Engineer: A glutamine on one strand of our target meets hydrogen bonds from two nanobody side chains in the starting model. The target is YdeB, a putative transcription factor from Clostridium saccharobutylicum.

Target sequence: MFSIGDKVVYPMQGIGIVEKIEDKVFSGKNKEYIIIKIFSNNLEIMIPSDKISNSNLRMISDNSTLDDILSSLNNMNNNSESLSSKERYQYNANKFKSGSLKDSAEVVYDLMLMNKEKALNTSEKQLYNIAHKFLVDEVSLIKDITESEATNFLHLDLN

Starting nanobody, numbered sequentially: DVQLVESGGGLVQAGGSLRLSCAASGFTISFYQMYWGRQAPGKGREWVSGILEGPDVVAYASSVKGRFTISRDNAKNTLYLQMNNLKPEDTALYYCVKIIFLVILSSELSPDGAYWGQGTQVTVSS

This is the structural model for those sequences.
Amino acid sequence: MFSIGDKVVYPMQGIGIVEKIEDKVFSGKNKEYIIIKIFSNNLEIMIPSDKISNSNLRMISDNSTLDDILSSLNNMNNNSESLSSKERYQYNANKFKSGSLKDSAEVVYDLMLMNKEKALNTSEKQLYNIAHKFLVDEVSLIKDITESEATNFLHLDLN
Amino acid sequence: DVQLVESGGGLVQAGGSLRLSCAASGFTISFYQMYWGRQAPGKGREWVSGILEGPDVVAYASSVKGRFTISRDNAKNTLYLQMNNLKPEDTALYYCVKIIFLVILSSELSPDGAYWGQGTQVTVSS
């Protein structure tokens, strides 16, 4: 259950805040809507309350969850290495769509490893940039640090 | 081949209404997030509205919320924007947009990572 002021993540839109909870009449019925203002753009997302349990809308993660996720990256057994470049891209793109912090971190990590072997193509680089931005933004909020500090903390840059 | 063809624009007096249509081909619109963007003369492109998850999860720019309604007809593979109570500041070229990549939307639209239609002009006189 979400409350006004909650910081949330909506898959493929990024971080937002629950701005309002409104009742609206739709087809003769009162329906409750949650209004989310996305920080990165001018859009307000309207979600019927009865659709929230079927959505991947989530609260910002906590520190312990983040630390567990980052620790798991060091031990990640990346079966995607056996995939062709096209298949590996699709695997990572589908994984990113879940909106979870774990999946985003794993996608960023895999793309970083791919780039060490061979420079990412345009599509791969775009996926990396989006996933990395989502990760940096959430870490910045979890740890109450700047985006630059979060980037340095993560050490998942393409170099 | 992906094609997005907008129609329904025109000249209308302030307070009037228009319904924009976007006929899509080369893909099934119900499988993708679909958006309307606009560009006023001398300004950058901005997001107007989107359908995110089925017909019930929608997004609007605060400047159009309550006046504009996004919808789609899956049988016709067509996206709609019903625009009511139009204001002179709504004057713009309106584009139908299919997102190509998992892109975070910003207040300024990037032409990379999306398919854009040619646009349909909406002009609102005072």

What holds them together?

Analyst: Every structure and binding change here is computed from modelled interfaces, not measured. That glutamine is target Q13, bonded to binder Q33 and Y35 in CDR1. Binder V58 and Y60 pair backbones with the target strand at M46 and E44, while CDR3 lies against helices and the loop around target S40. The starting design is our first baseline.

Engineer: How does predicted affinity change with the replacements E53P and L105P?

Analyst: Predicted affinity falls sharply, and no reliable pose emerges. In the baseline, E53 in CDR2 hydrogen-bonds to target Y10, and the L105 backbone in CDR3 bonds to target S40 and N41. Proline lacks a backbone NH and restricts loop shape, which could disturb either site.

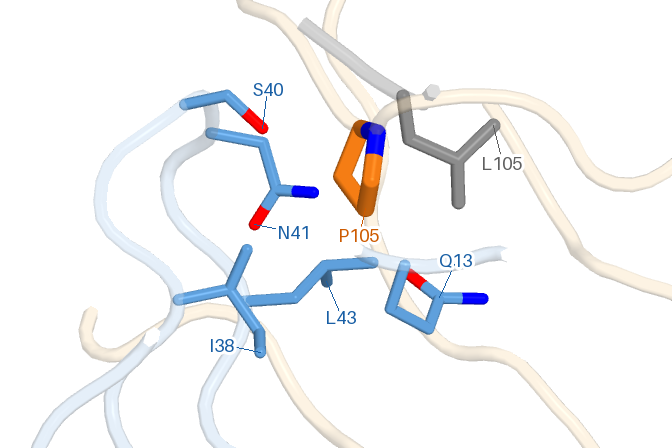
L105P overlaid on the baseline pose near target S40 and N41, with the old side chain gray, the new one orange and target residues blue. In every panel, a dashed line is a polar contact in that particular model; a bond that most other predictions lack is treated as absent in the text.

Engineer: What do F101Y and S107G in CDR3 do to target engagement?

Analyst: Probably much weaker engagement. Residue 101 leaves target S123 and Q126 for K97, and G107 loses the backbone bond to target S40. Binder Q33, Y35 and L102 also lose contacts with target Q13, L43 and F96, respectively, suggesting a wider shift.

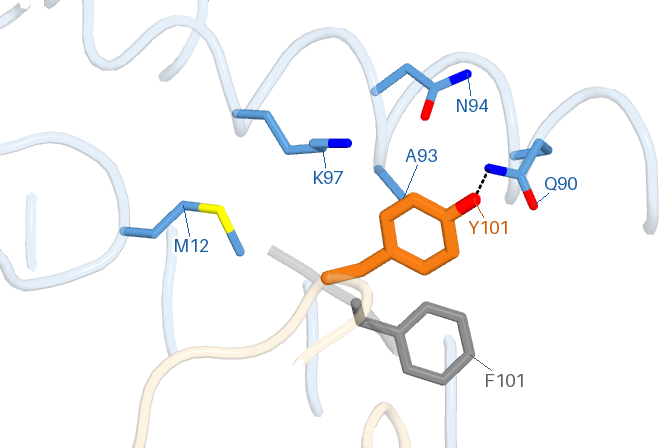
F101Y near target A93, N94 and K97, with the baseline overlaid on the new pose.

Engineer: Is a candidate with L52M and E53Q better, worse or a tie?

Analyst: Far worse, as predicted, with no trustworthy pose. L52 in CDR2 nestles against target Y10, Q13 and I45, and E53 bonds to Y10. Methionine is more flexible and glutamine drops the charge, but their effects can't be separated.

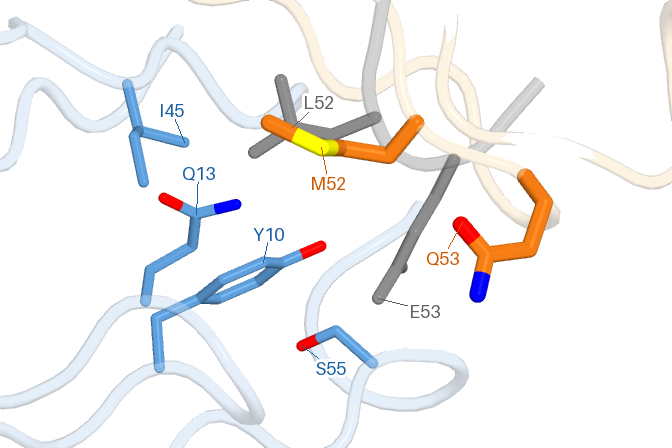
L52M and E53Q beside target Y10, Q13 and I45.

Engineer: Describe the affinity change from Q33N, V58T and F101P.

Analyst: Predicted affinity falls. The shorter N33 hardly reaches target Q13, P101 has no lasting contact, and binder E53 loses its bond to target Y10. T58 keeps the bond to target M46, which runs through the backbone.

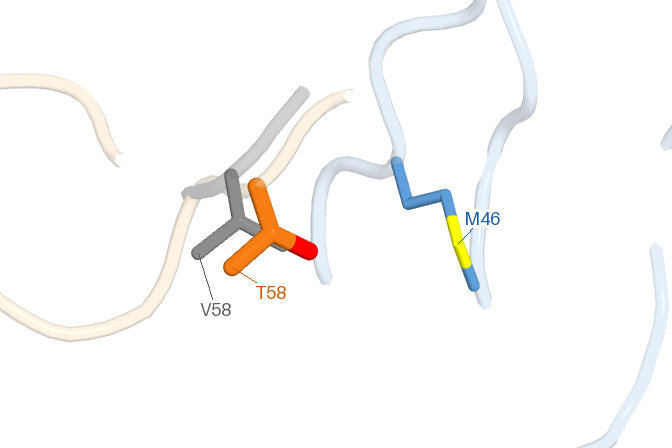
V58T beside target M46.

Engineer: Predict engagement with Y35A, I104K and S107R.

Analyst: Probably far weaker, and the model cannot place this candidate confidently. Alanine removes the ring that meets target Q13 and L43. Lysine puts a charge where I104 rests on target I130, K133 and F134, a plausible mismatch. Arginine adds bulk where S107 bonds to target S40.

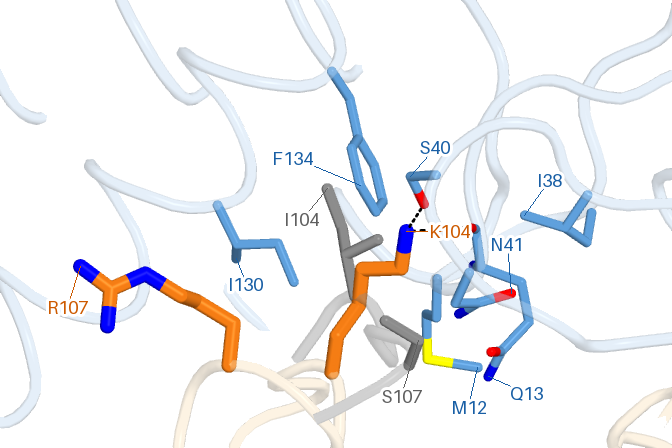
I104K and S107R near target S40, N41, I130 and F134.

Engineer: How would you tag E53F, D56T and V57L, all in CDR2?

Analyst: Much worse in the prediction, with an uncertain pose. Phenylalanine cannot make E53's bond to target Y10, and threonine cannot keep D56's salt bridge to target K51. Leucine also enlarges the side chain facing target I47.

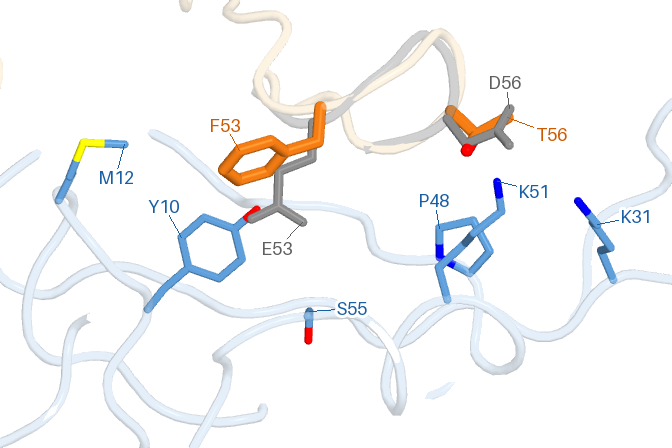
E53F and D56T overlaid on the baseline pose near target Y10, P48 and K51.

Engineer: What happens to affinity with F101T, L102I and L105K?

Analyst: Predicted affinity drops steeply, leaving no dependable pose. These replacements alter CDR3 where it meets target Q126, the M12 and F96 patch, and the S40 loop, respectively. Branching near the backbone at 101 and 102 might reshape CDR3.

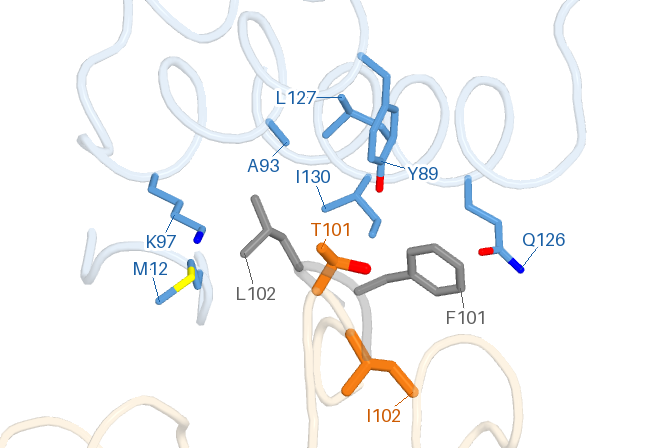
L102I and F101T overlaid on the baseline pose near target M12, Q126 and L127.

Engineer: And engagement with A59V, L102I and L105G?

Analyst: Probably much weaker, again without a settled pose. Valine may crowd target L43 and I45, where A59 fits in CDR2. Isoleucine changes the shape facing target M12 and F96, and glycine may loosen the backbone bonded to target S40 and N41.

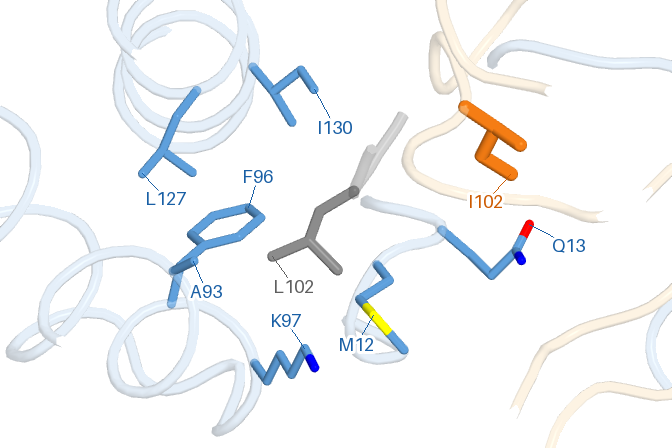
L102I overlaid on the baseline pose near target M12 and F96.

Engineer: Better, worse or tie for V57I with F101T?

Analyst: A predicted tie, so the baseline stays. I57 keeps target I47 and also reaches Y10, while T101 only grazes target Q126. Either both replacements are tolerated or their effects cancel.

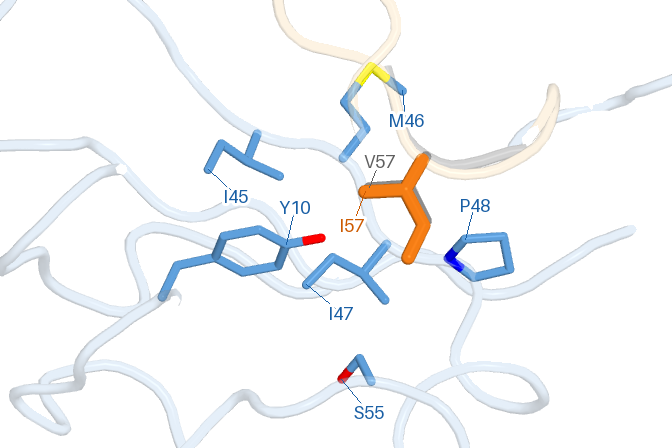
V57I beside target Y10 and I47.

Engineer: Which way does affinity move with V58T and L105V?

Analyst: Predicted affinity falls a long way. T58 again keeps its backbone bond to target M46. V105 loses the bonds to target S40 and N41, and binder L102 comes off target F96. Those losses suggest leucine helps position CDR3, though V58T may contribute.

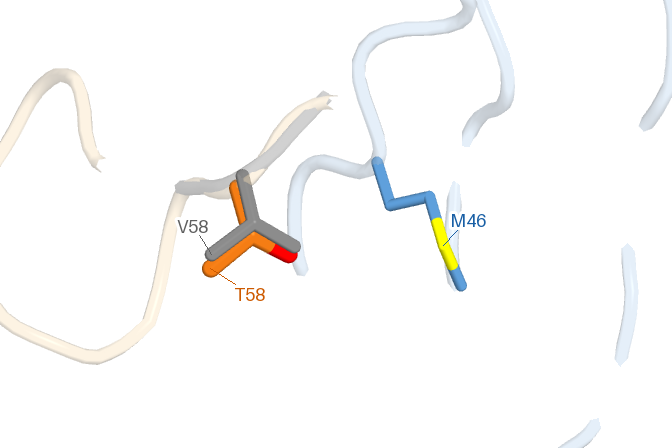
V58T next to target M46.

Engineer: What is the consequence of P55E and L102F for engagement?

Analyst: Probably stronger engagement, and this candidate becomes the baseline. F102 keeps target M12 and F96 and extends to L127 and I130, so the larger ring plausibly fills a hydrophobic hollow. Position 55 in CDR2 has no stable contact either way, but could act indirectly.

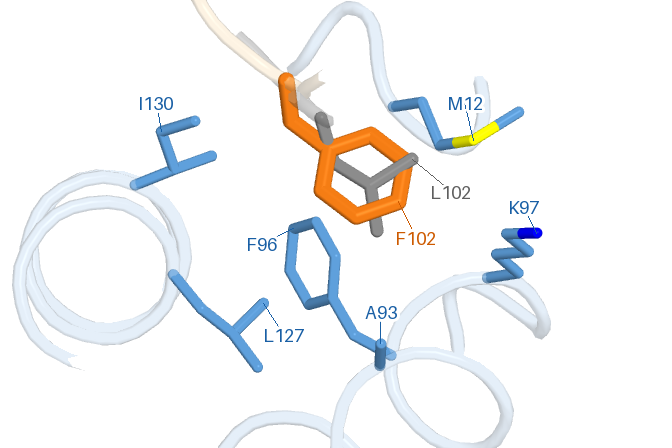
L102F among target M12, F96, L127 and I130.

Engineer: Give me a tag for F101S with S107N.

Analyst: Better, by prediction, and both replacements enter the baseline. F101 has no persistent contact by this stage, and S101 merely brushes target Q126. N107 gives up the backbone bond to target S40 and lightly touches S40 through N42. The contacts don't explain the gain.

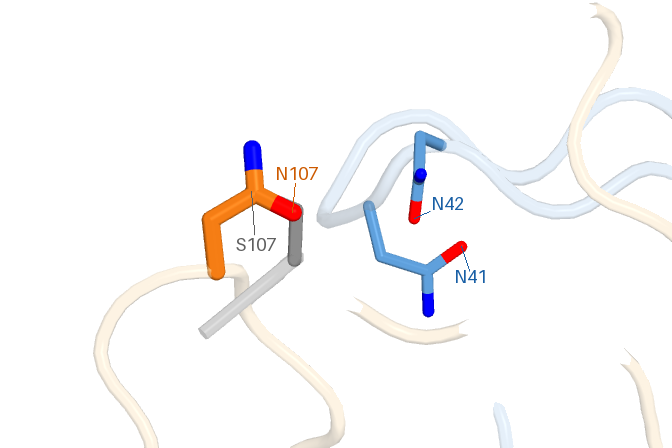
S107N beside target N41 and N42.

Engineer: How does affinity respond to D56Q, F102M and N107Q?

Analyst: Predicted affinity falls. Q56 trades salt bridges with target K31 and K51 for a hydrogen bond to K31. M102 keeps most of the hollow but loses target I130, and Q107 stays peripheral. Lost charge pairing and reduced packing are both plausible causes.

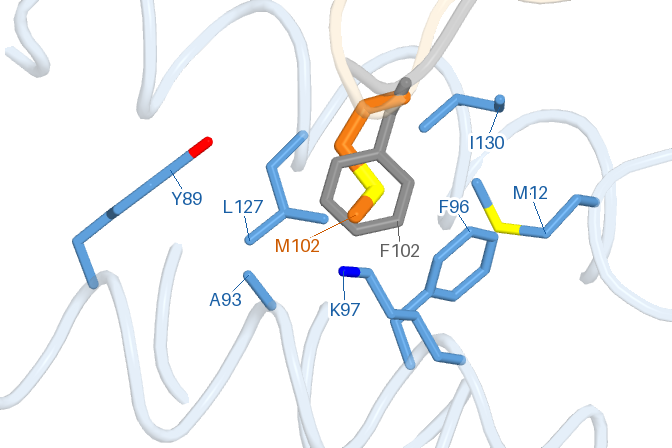
F102M among target M12, F96, L127 and I130.

Engineer: What do you expect for engagement with G54L, I99L and S106T?

Analyst: Probably stronger engagement, and the baseline takes all three. L54 in CDR2 and L99 in CDR3 make no lasting target contact, and T106, like serine, skims target S40 and N41. Binder I104 gains packing on target F134, while E53 loses its bond to target Y10. Any benefit may come through loop shape.

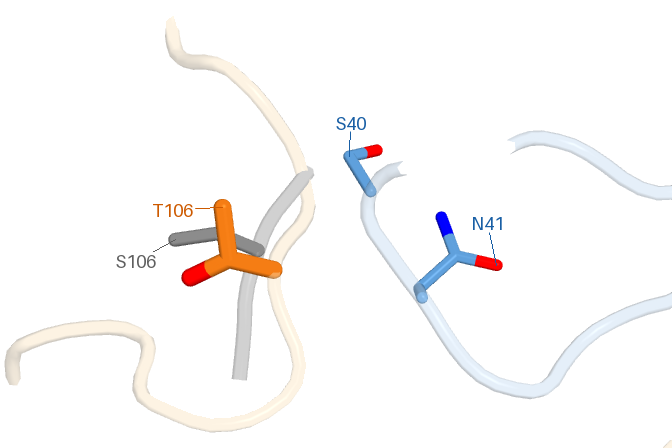
S106T beside target S40 and N41.

Engineer: Where does Q33D with F102L land?

Analyst: A tie in the model, leaving the baseline unchanged. D33 still bonds to target Q13, but L102 retains only target K97. Meanwhile, binder Y35 gains a bond to target Q13, N107 gains a backbone bond to target S40, and I104 trades target K133 for M12. These shifts may offset the lost ring.

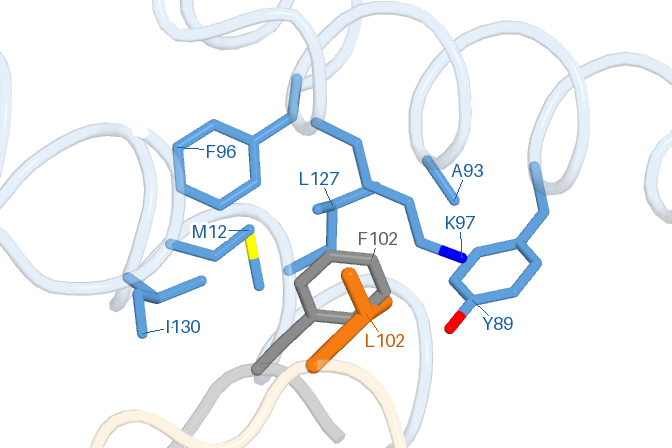
F102L near target M12, F96 and K97.

Engineer: Describe the affinity change from Q33Y, Y35K and N107D.

Analyst: Predicted affinity falls sharply, with no convincing pose. Tyrosine may crowd target Q13, and lysine puts a charge where Y35 covers hydrophobic target L43. Aspartate lacks the amide donor of N107, which in this baseline rests on target N41 and bonds to the N42 backbone.

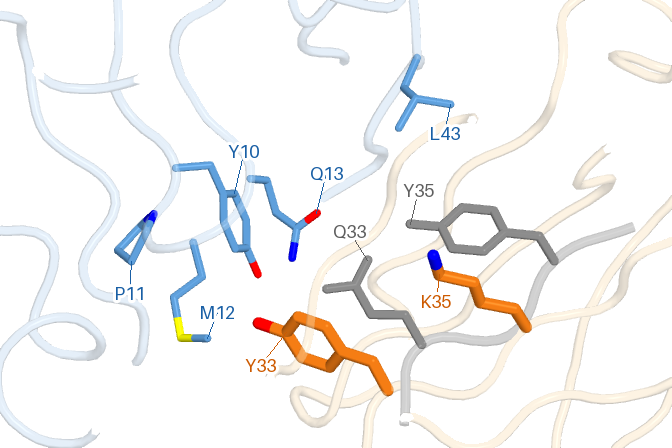
Q33Y and Y35K near target Q13 and L43.

Engineer: Which design comes out best overall?

Analyst: The one carrying G54L, P55E, I99L, F101S, L102F, S106T and S107N. It is predicted to bind far better than the start, with a confidently modelled interface.

Its sequence is: DVQLVESGGGLVQAGGSLRLSCAASGFTISFYQMYWGRQAPGKGREWVSGILELEDVVAYASSVKGRFTISRDNAKNTLYLQMNNLKPEDTALYYCVKLISFVILTNELSPDGAYWGQGTQVTVSS

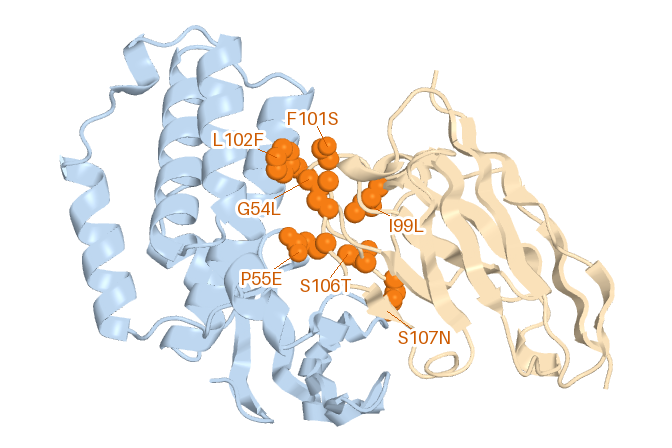
The final complex, with the target pale blue, the binder pale orange and side chains that differ from the start as orange spheres.

Engineer: So what does this target want from a binder?

Analyst: The predictions favor hydrophobic packing from CDR3: phenylalanine at 102 in the hollow around target M12, F96, L127 and I130, and isoleucine at 104 against target I130 and F134. They favor leucine at 105, its backbone bonded to target S40 and N41, and accept small polar residues at 101 and 107.

Target Q13 suits a hydrogen-bonding partner at binder 33, glutamine or possibly aspartate. Binder Y35, W47 and a small A59 cover target L43, while L52 and V57 supply nonpolar contacts with target Y10 and I47. The backbone pairing at binder 58 and 60 is worth preserving, as is binder K65's salt bridge to target E44.

The predictions discourage charges against the hydrophobic patches, replacing L105, and proline or glycine where CDR3 meets the target's S40 loop. Every candidate combines replacements, so these preferences remain inferences.